The target is a phage tail assembly protein, possibly a single domain of it.

Target sequence: MIVTLTKEITVGGEKVKELTIRAPEYDEIAKFGMPFSYSDHGSAKIDMSCTLAYLPVLADIPPSSAKQLLPKDLVTISMQIVGFFTASEVSVS

Starting nanobody, numbered sequentially along the chain: QVQLQESGGGLVQAGGSLRLSCAASGGIFSLYAMGWFRQAPGKEREFVAASTDDGGGTYYADSVRGRFTISRDNAKNTVYLEMNSLKPEDTAVYYCAAGHLRRDEYGKPYVDMFWGQGTQVTVSS

This is the structural model for those sequences.
């Protein structure tokens, strides 16, 4: 999955405006856990601490580079990461 | 709390085009990241596209990159998904999504993410 950032970040001395984000593997899920829970109102509550733990690993960037991301980009990235964990419960018609 | 209403779904021939709309109400739209997910019968809901609150960042699933375009009109509180070169595998219920960065009572950040009811898109061969 390729994402376009609002603002460039520096990775390894290079400026980048695109990231490639992959689905998590079994061992990563075991280590970091579920990044969201369902609320009483049927919405999803995304744990940003968990999302920020996944992000450097899934994007293959150093944590120092991940710290450069704007909050608005982090919000949309967190929504994408939820998509890797979509539950069958949301398939109710 | 924000409420989302999708529209623009329907039946279209393969290779055709369709434009989905999602109107938002009950919140400050310019604070929300907006996105689209889809779910085919018997399959998991998958990410399609997302836009930052100002439209400066856009995100696409690999399966739709180059064919779908997300855009938003903050004056109309509306996000769009323009779908071109449609394929039968694009057949699904399309859900609008909104995400808003919040803090809990201890100051811990989280994203509050909401879904619409969905609109059906059917692509025939």
């Amino acid at each position: 999955m390729i994402v376009t950032l609002t603002k460039e970040i520096t990775v390894g001395g290079e400026k980048v405006k695109e990231l490639t984000i992959r689905a998590p593997e079994y061992d990563e899920i075991a280590k970091f856990g579920m990044p969201f829970s369902y609320s009483d109102h049927g919405s999803a509550k995304i744990d940003m601490s968990c999302t920020l733990a996944y992000l450097p690993v899934l994007a293959d960037i150093p944590p120092s580079s991940a710290k450069q991301l704007l909050p608005k980009d982090l919000v949309t990235i967190s929504m994408q990461i939820v998509g890797f964990f979509t539950a069958s419960e949301v398939s109710v018609s | 709390q924000v409420q989302l209403q999708e529209s623009g779904g329907g039946l279209v021939q393969a290779g055709g085009s369709l434009r989905l709309s999602c109107a938002a109400s009950g919140g400050i739209f310019s604070l929300y990241a907006m996105g689209w997910f889809r779910q085919a019968p018997g399959k998991e809901r998958e990410f399609v596209a997302a836009s930052t609150d100002d439209g400066g960042g856009t995100y696409y699933a690999d399966s739709v990159r180059g064919r779908f375009t997300i855009s938003r009109d903050n004056a109309k509180n509306t996000v769009y998904l323009e779908m071109n070169s449609l394929k039968p595998e694009d057949t699904a219920v399309y859900y609008c999504a909104a995400g808003h960065l919040r803090r809990d009572e201890y100051g811990k950040p989280y994203v509050d993410m909401f879904w619409g009811q969905g609109t059906q898109v059917t692509v025939s061969s």

All the complexes described here are computer models, and every binding outcome is predicted from them rather than measured.

The first variant makes L101W and D112E in CDR3, and predicted binding is stronger. Leu101 only grazes the target's Met48 and Val75, whereas the larger tryptophan lies against Met48, Pro71, Leu74 and Val75 and hydrogen bonds to the Pro71 backbone. An indole suits such a site, offering a broad nonpolar face with a donor on its edge. Glu112 keeps the aspartate's hydrogen bond to target Ser43 and rests against that residue too. Either substitution could contribute, and both go forward in what is now the current lead.

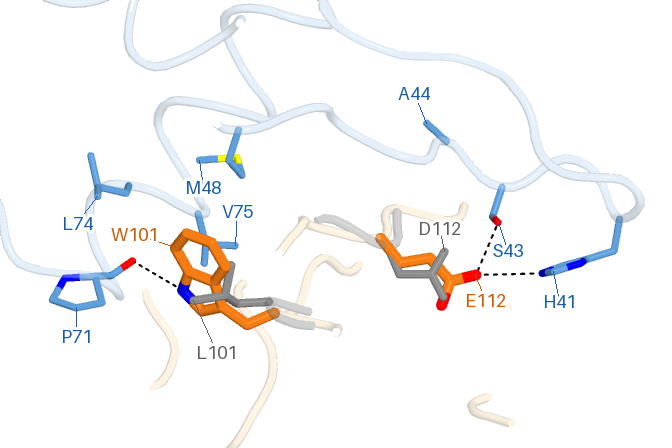
L101W and D112E, with old side chains in gray, new ones in orange and target residues, including Ser43, Met48, Pro71, Leu74 and Val75, in blue. Each close-up shows one of several predicted models, with close polar atoms joined by dashes; a bond that most other predictions lack is treated as absent in the text.

H100V with Y110W, also in CDR3, leaves the modelled interaction about the same. Valine brushes the target's Val75 as lightly as histidine does, and tryptophan takes over the tyrosine's contact with target Lys45. Neither finds a new partner, and neither is kept.

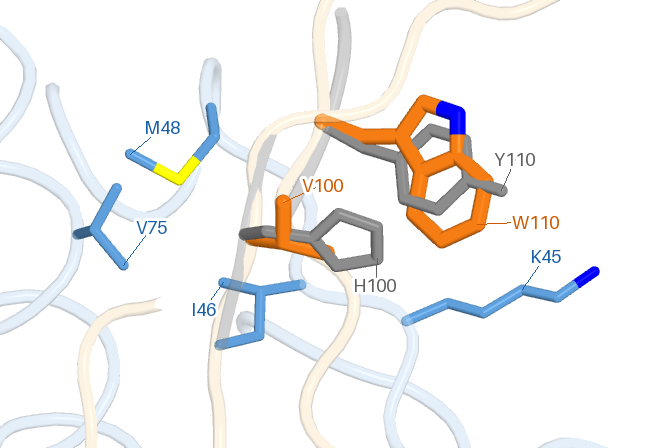
Y110W and H100V beside target Lys45, Ile46, Met48 and Val75.

Combining G99M with W101L is strongly disfavored by the calculation. Leucine gives up the tryptophan's hydrogen bond and most of its packing. Met99 reaches the target's Val75, Ser78 and Met79, a helical surface that the glycine hardly meets, but the nanobody's Ala33, Arg45 and Ala50 all lose contacts. The methionine may be propping the surfaces apart, though its effect cannot be separated from the loss of Trp101.

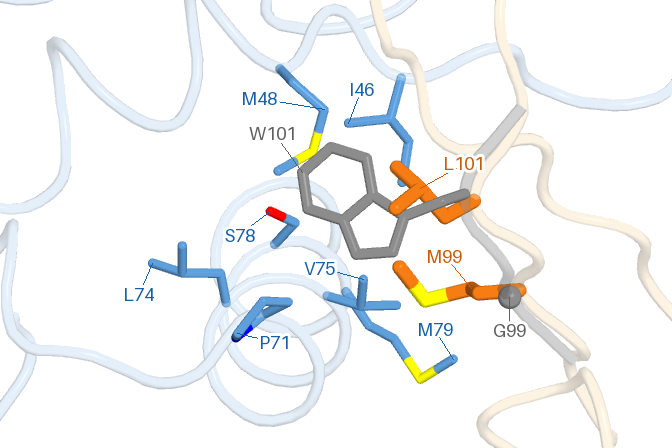
W101L and G99M among target Met48, Pro71, Leu74, Val75, Ser78 and Met79.

The variant with T52A in CDR2 and P109N in CDR3 scores below the current lead. Thr52 sits against the target's Lys72, Asp73 and Thr76, and the shorter alanine keeps only Lys72. Asn109 gains a backbone hydrogen bond to target Met48, while the nanobody's Thr58 and Trp101 lose theirs to Thr4 and Pro71. The new bond apparently does not make up for the looser fit elsewhere.

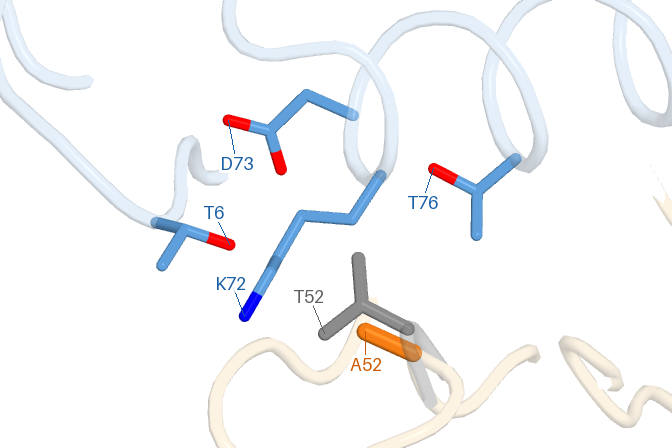
T52A facing target Thr6, Lys72, Asp73 and Thr76.

With A33V in CDR1 and P109I in CDR3, predicted binding is weaker. Both add local contact: Val33 extends from the target's Val75 to Thr76 and Met79, and Ile109 settles against Met48. In CDR2, however, Ala50 leaves target Thr76, Thr52 leaves Asp73, and Thr58 loses its backbone bond to Thr4. Added bulk may be displacing neighbors that already fit well.

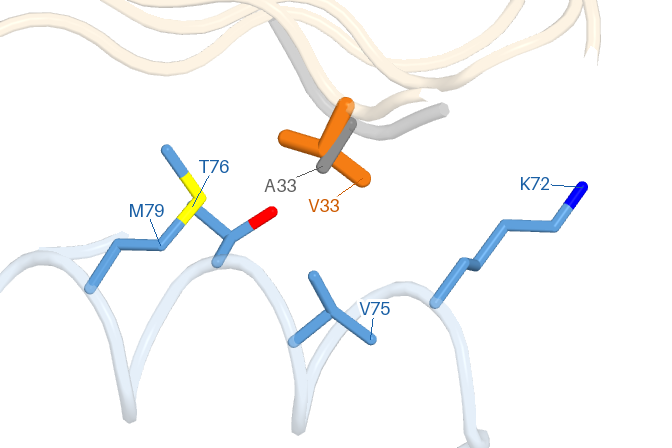
A33V next to target Lys72, Val75, Thr76 and Met79.

Y59R in CDR2 together with H100I in CDR3 is predicted to be advantageous. Arginine preserves the tyrosine's packing against the target's Val3, Thr76 and Ile77 and its hydrogen bond to Thr76, while replacing hydrogen bonding to Asp73 with a salt bridge. Ile100, like histidine, only skims target Val75. The charge pair is the visible difference, but that does not establish it as the cause. This variant becomes the current lead.

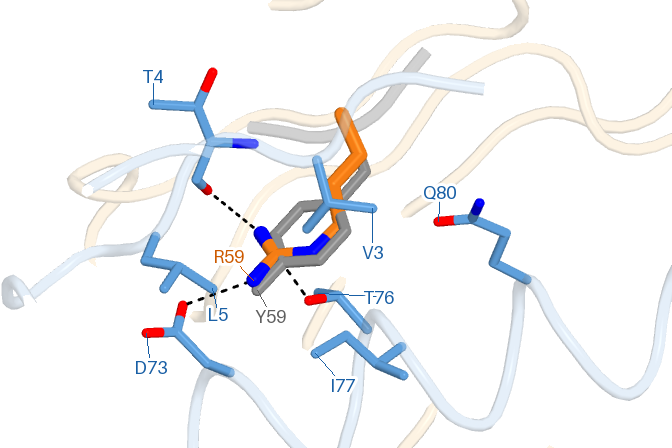
Y59R with target Val3, Asp73, Thr76 and Ile77.

When G57R in CDR2 is paired with W101I, the modelled interaction gets weaker. Arg57 lies along the target's Thr4, Leu5 and Thr6 and hydrogen bonds to the Leu5 backbone, but brings a positive charge close to Lys17. Isoleucine at 101 loses target Leu74 and has no side-chain donor for Pro71. Both the repulsion and the missing indole are plausible costs.

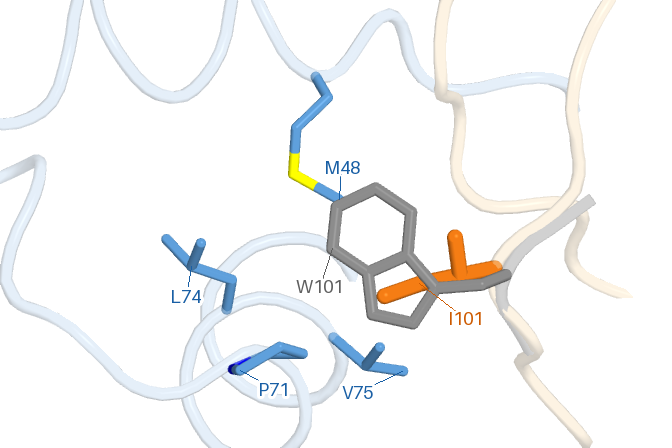
W101I against target Met48, Pro71, Leu74 and Val75.

G99K with I100W is predicted to be severely damaging. The calculation finds no reliable placement for the nanobody, so there are no new contacts to read. The original residues lie lightly against the target's Val75 and, for Gly99, Met79. A charged chain and a bulky ring may simply not fit by this nonpolar surface.

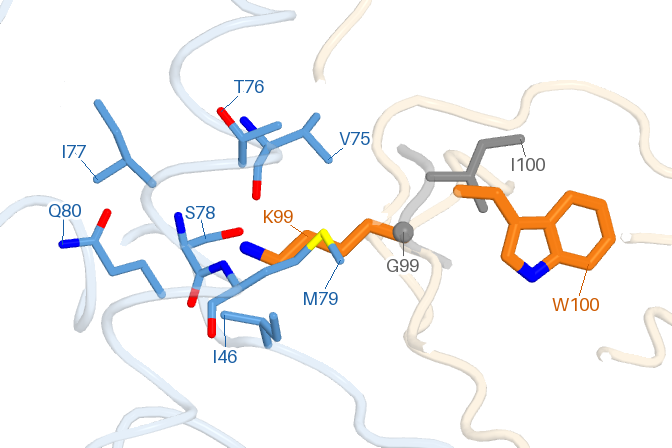
G99K and I100W, laid onto the earlier design's pose, near target Ile46, Val75, Ser78 and Met79.

The pair G99L and Y110F scores far below the current lead, again without a trustworthy model of the complex. Phenylalanine removes only a hydroxyl from the ring beside target Lys45, whereas leucine puts a branched side chain where there was none. Position 99 is the likelier culprit, and if so, even a hydrophobic residue is unwelcome there at this size.

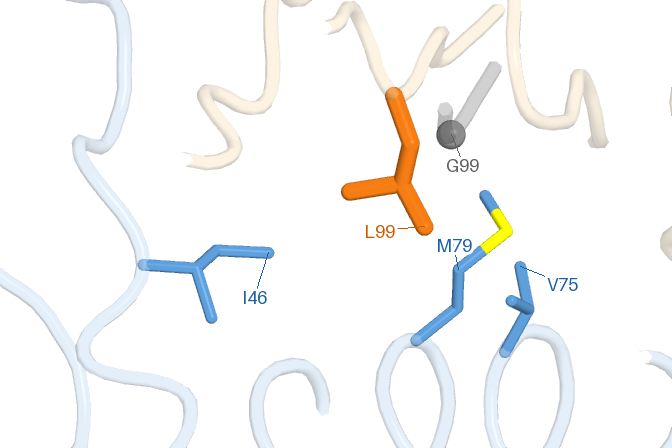
G99L near target Ile46, Val75 and Met79.

Predicted binding is weaker with A33W and G35I, both in CDR1. Trp33 hydrogen bonds to the backbone of target Lys72 and contacts Lys72, Val75 and Met79, while Ile35 also presses against Met79. The nanobody shifts on the target, gaining some framework contacts but losing those of Phe47 with Gln80 and Ala50 with Thr76, along with the Asp53 salt bridge to Lys72. The larger residues seem to be accommodated at the expense of the original fit.

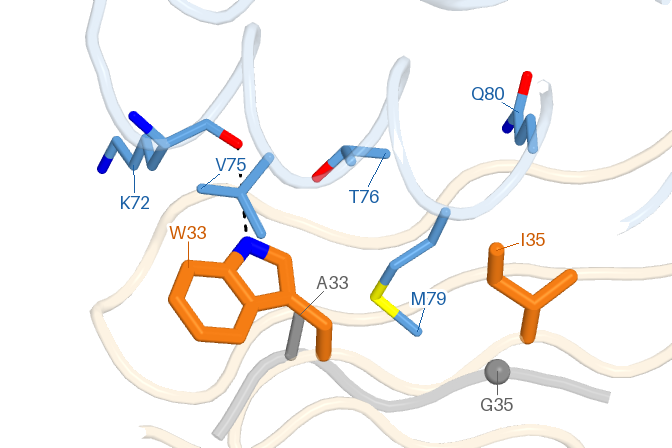
A33W and G35I alongside target Lys72, Val75, Thr76 and Met79.

The calculation strongly disfavors A33K with T52W, and cannot settle on a binding arrangement. In the current lead, Ala33 touches the target's Val75 and Thr52 touches Lys72. Crowding against that helix is a reasonable guess, as is an unfavorable position for the new lysine's charge.

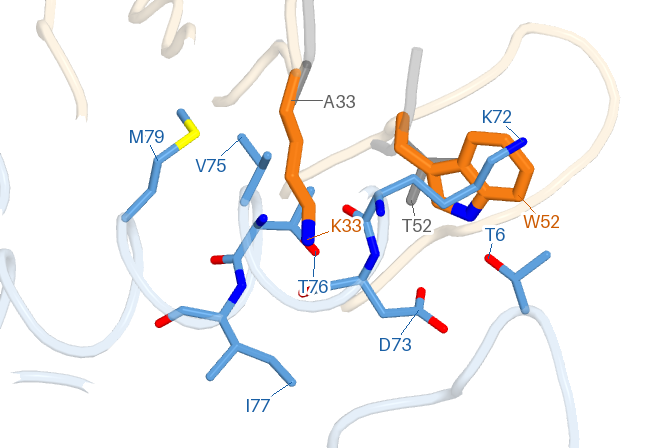
T52W and A33K, laid onto the earlier design's pose, by target Lys72, Asp73, Val75 and Thr76.

Restoring the starting residues with W101L and E112D makes the modelled interaction weaker. Leucine makes only glancing contact with the target's Met48, Pro71 and Val75, and the bond to Pro71 disappears. Aspartate still hydrogen bonds to target Ser43 but no longer nestles against it. This supports the value of the first pair of substitutions without dividing the credit between them.

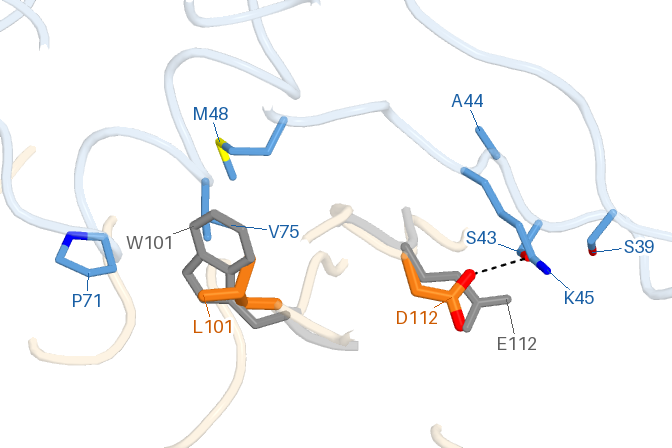
W101L and E112D with target Ser43, Ala44, Met48, Pro71 and Val75.

For G99M with M113W in CDR3, predicted binding is much weaker, and no dependable complex emerges. Met113 normally pairs its backbone with the target's Ala44 and lays its flexible side chain among Ala44, Ile46, Met79 and Val82. A rigid ring could fit badly there, but the result also follows the pattern of every long side chain tried at 99.

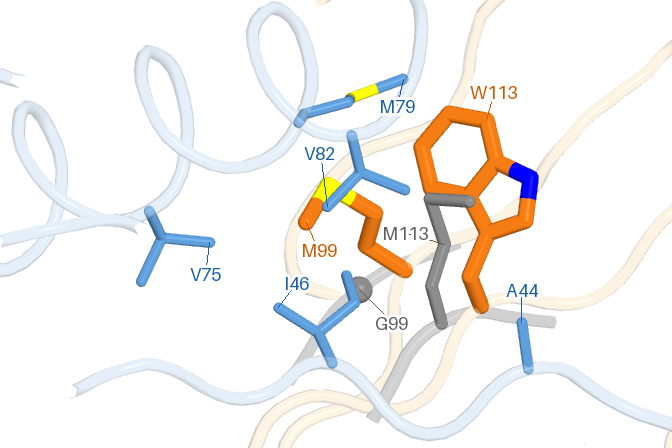
M113W and G99M around target Ala44, Ile46, Val75, Met79 and Val82.

R59Y with G99A is predicted to be tolerated, with no clear gain, so the current lead stays. Tyrosine covers the same target residues as arginine and hydrogen bonds to Asp73 in place of the salt bridge. Ala99 makes contact with target Met79. Unless the two effects cancel, there is room for a methyl group at 99, and the charge at 59 matters little.

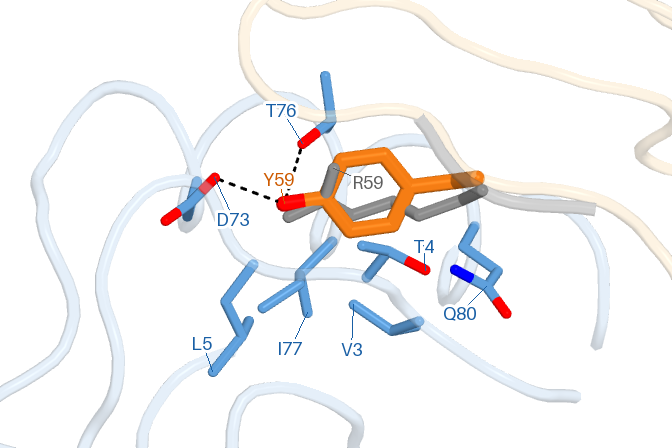
R59Y beside target Val3, Asp73, Thr76 and Ile77.

The variant combining R59Y with W101L scores below the current lead. Tyr59 again hydrogen bonds to the target's Asp73 and Thr76, now touching Gln80 instead of Ile77. Leu101 once more leaves the patch around target Pro71 largely uncovered. Since tyrosine was tolerated alongside Ala99, losing the tryptophan is the more probable cause.

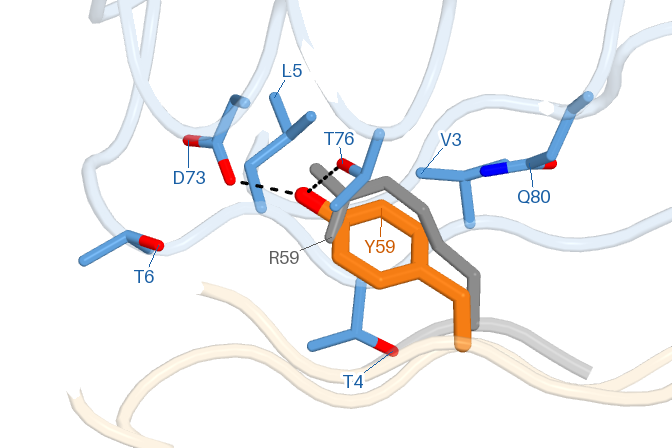
R59Y with target Val3, Asp73, Thr76 and Gln80.

T58S in CDR2 with E112D is disfavored by the calculation. Serine stays in marginal contact with target Thr4, much as threonine does. Asp112 this time loses Ser43 altogether and only grazes Ala44, and the nanobody's Asp53 loses its salt bridge to Lys72. Glutamate's extra methylene may make Ser43 easier to reach, although the serine could share the blame.

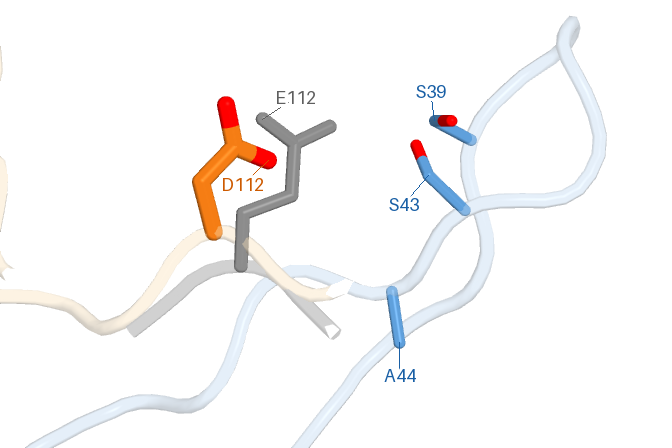
E112D near target Ser39, Ser43 and Ala44.

The modelled interaction gets far weaker with A50Y in CDR2 and Y110H in CDR3. Tyr50 still meets target Thr76 and His110 still meets Lys45, while the nanobody's Asp62 loses Met1 and Met113 loses side-chain contact with Ala44. A tyrosine may be too large for the alanine's place, but the contacts do not account for so large a drop.

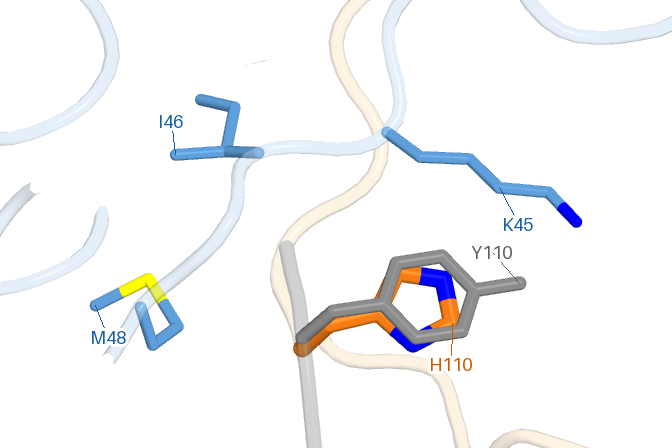
Y110H beside target Lys45, Ile46 and Met48.

K108P with M113W, both in CDR3, is predicted to be damaging. Proline gives up the lysine's faint contact with the target's Asp47 and Ser49, and may constrain the loop. Trp113 keeps the backbone bond to target Ala44 and touches Ile46 and Met79, but no longer lies against Ala44 or Val82. Despite its size, the ring appears to fill this site less well than methionine.

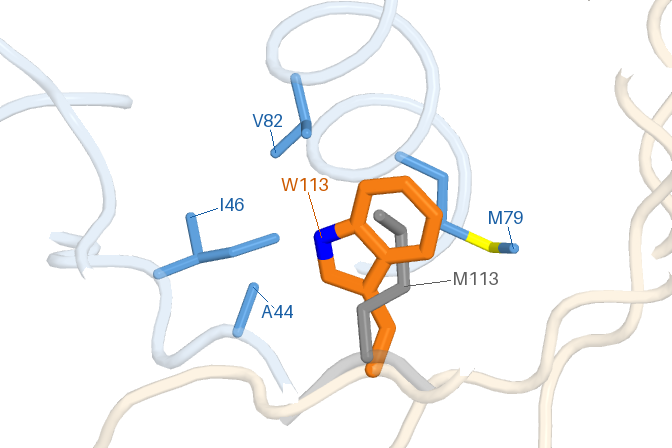
M113W among target Ala44, Ile46, Met79 and Val82.

With D53S and R59V in CDR2, predicted binding is much stronger. Ser53 gives up the salt bridge to target Lys72, which the neighboring Asp54 still engages. Val59 abandons the arginine's contacts with the target's Asp73, Thr76 and Ile77 and sits against Val3 and Gln80, while the nanobody's Thr52 gains contact with Thr6. Smaller, uncharged side chains might let CDR2 seat more comfortably and cost less to strip of water, but the contacts alone do not explain the gain. Both substitutions are kept.

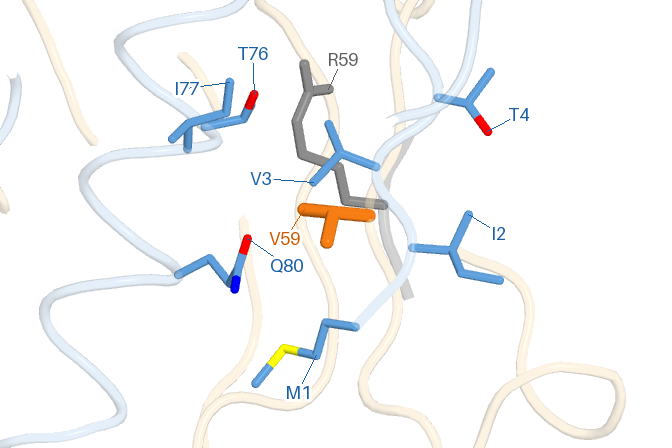
R59V with target Val3, Thr76, Ile77 and Gln80.

This last variant is the best of the run. It carries D53S, Y59V, H100I, L101W and D112E relative to the starting nanobody, scores far above it, and has a confidently predicted interface.

Final sequence: QVQLQESGGGLVQAGGSLRLSCAASGGIFSLYAMGWFRQAPGKEREFVAASTSDGGGTVYADSVRGRFTISRDNAKNTVYLEMNSLKPEDTAVYYCAAGIWRRDEYGKPYVEMFWGQGTQVTVSS

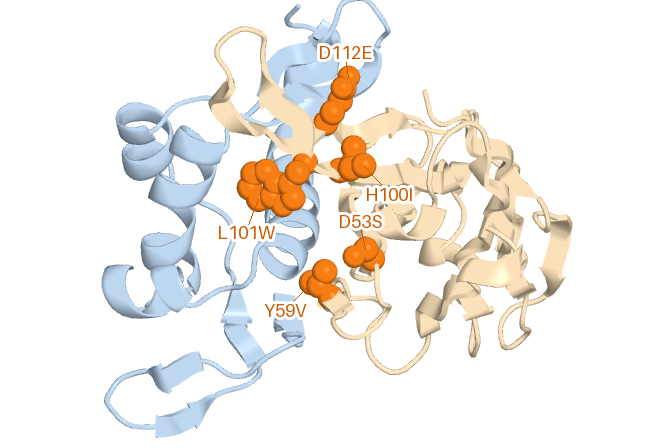
The whole final complex, with the target in pale blue, the nanobody in pale orange and the side chains that differ from the start as orange spheres.

For this target, the predictions favor a binder that covers the helical surface from Pro71 to Val82 and hydrogen bonds to the strands on either side. In CDR3, Trp101 is the best-supported choice, covering the target's Met48, Pro71, Leu74 and Val75 and donating a bond to the backbone, which leucine and isoleucine cannot match. The nanobody's Val111 and Met113 pair their backbones with target Ile46 and Ala44 and supply aliphatic packing, with glutamate apparently preferred at 112 for reaching Ser43 and a large aromatic at 110 against Lys45.

On the other side, the nanobody's Thr58 pairs with the backbone of target Thr4, Thr52 lies against the helix, and Asp54 provides a negative charge for Lys72. Framework Phe47 adds packing against the target's Met1, Met79 and Gln80, and Arg45 a backbone bond to Thr86. Serine at 53 and valine at 59 are favored as a pair, so salt bridges from those positions appear dispensable.

What the predictions mainly discourage is bulk where the binder already lies close to the helix. Position 99 should stay glycine or perhaps alanine, and every variant enlarging 33, 35, 50 or 113 fares worse, although always with a second substitution present. A new contact is best judged by what happens to the rest of the interface when it forms.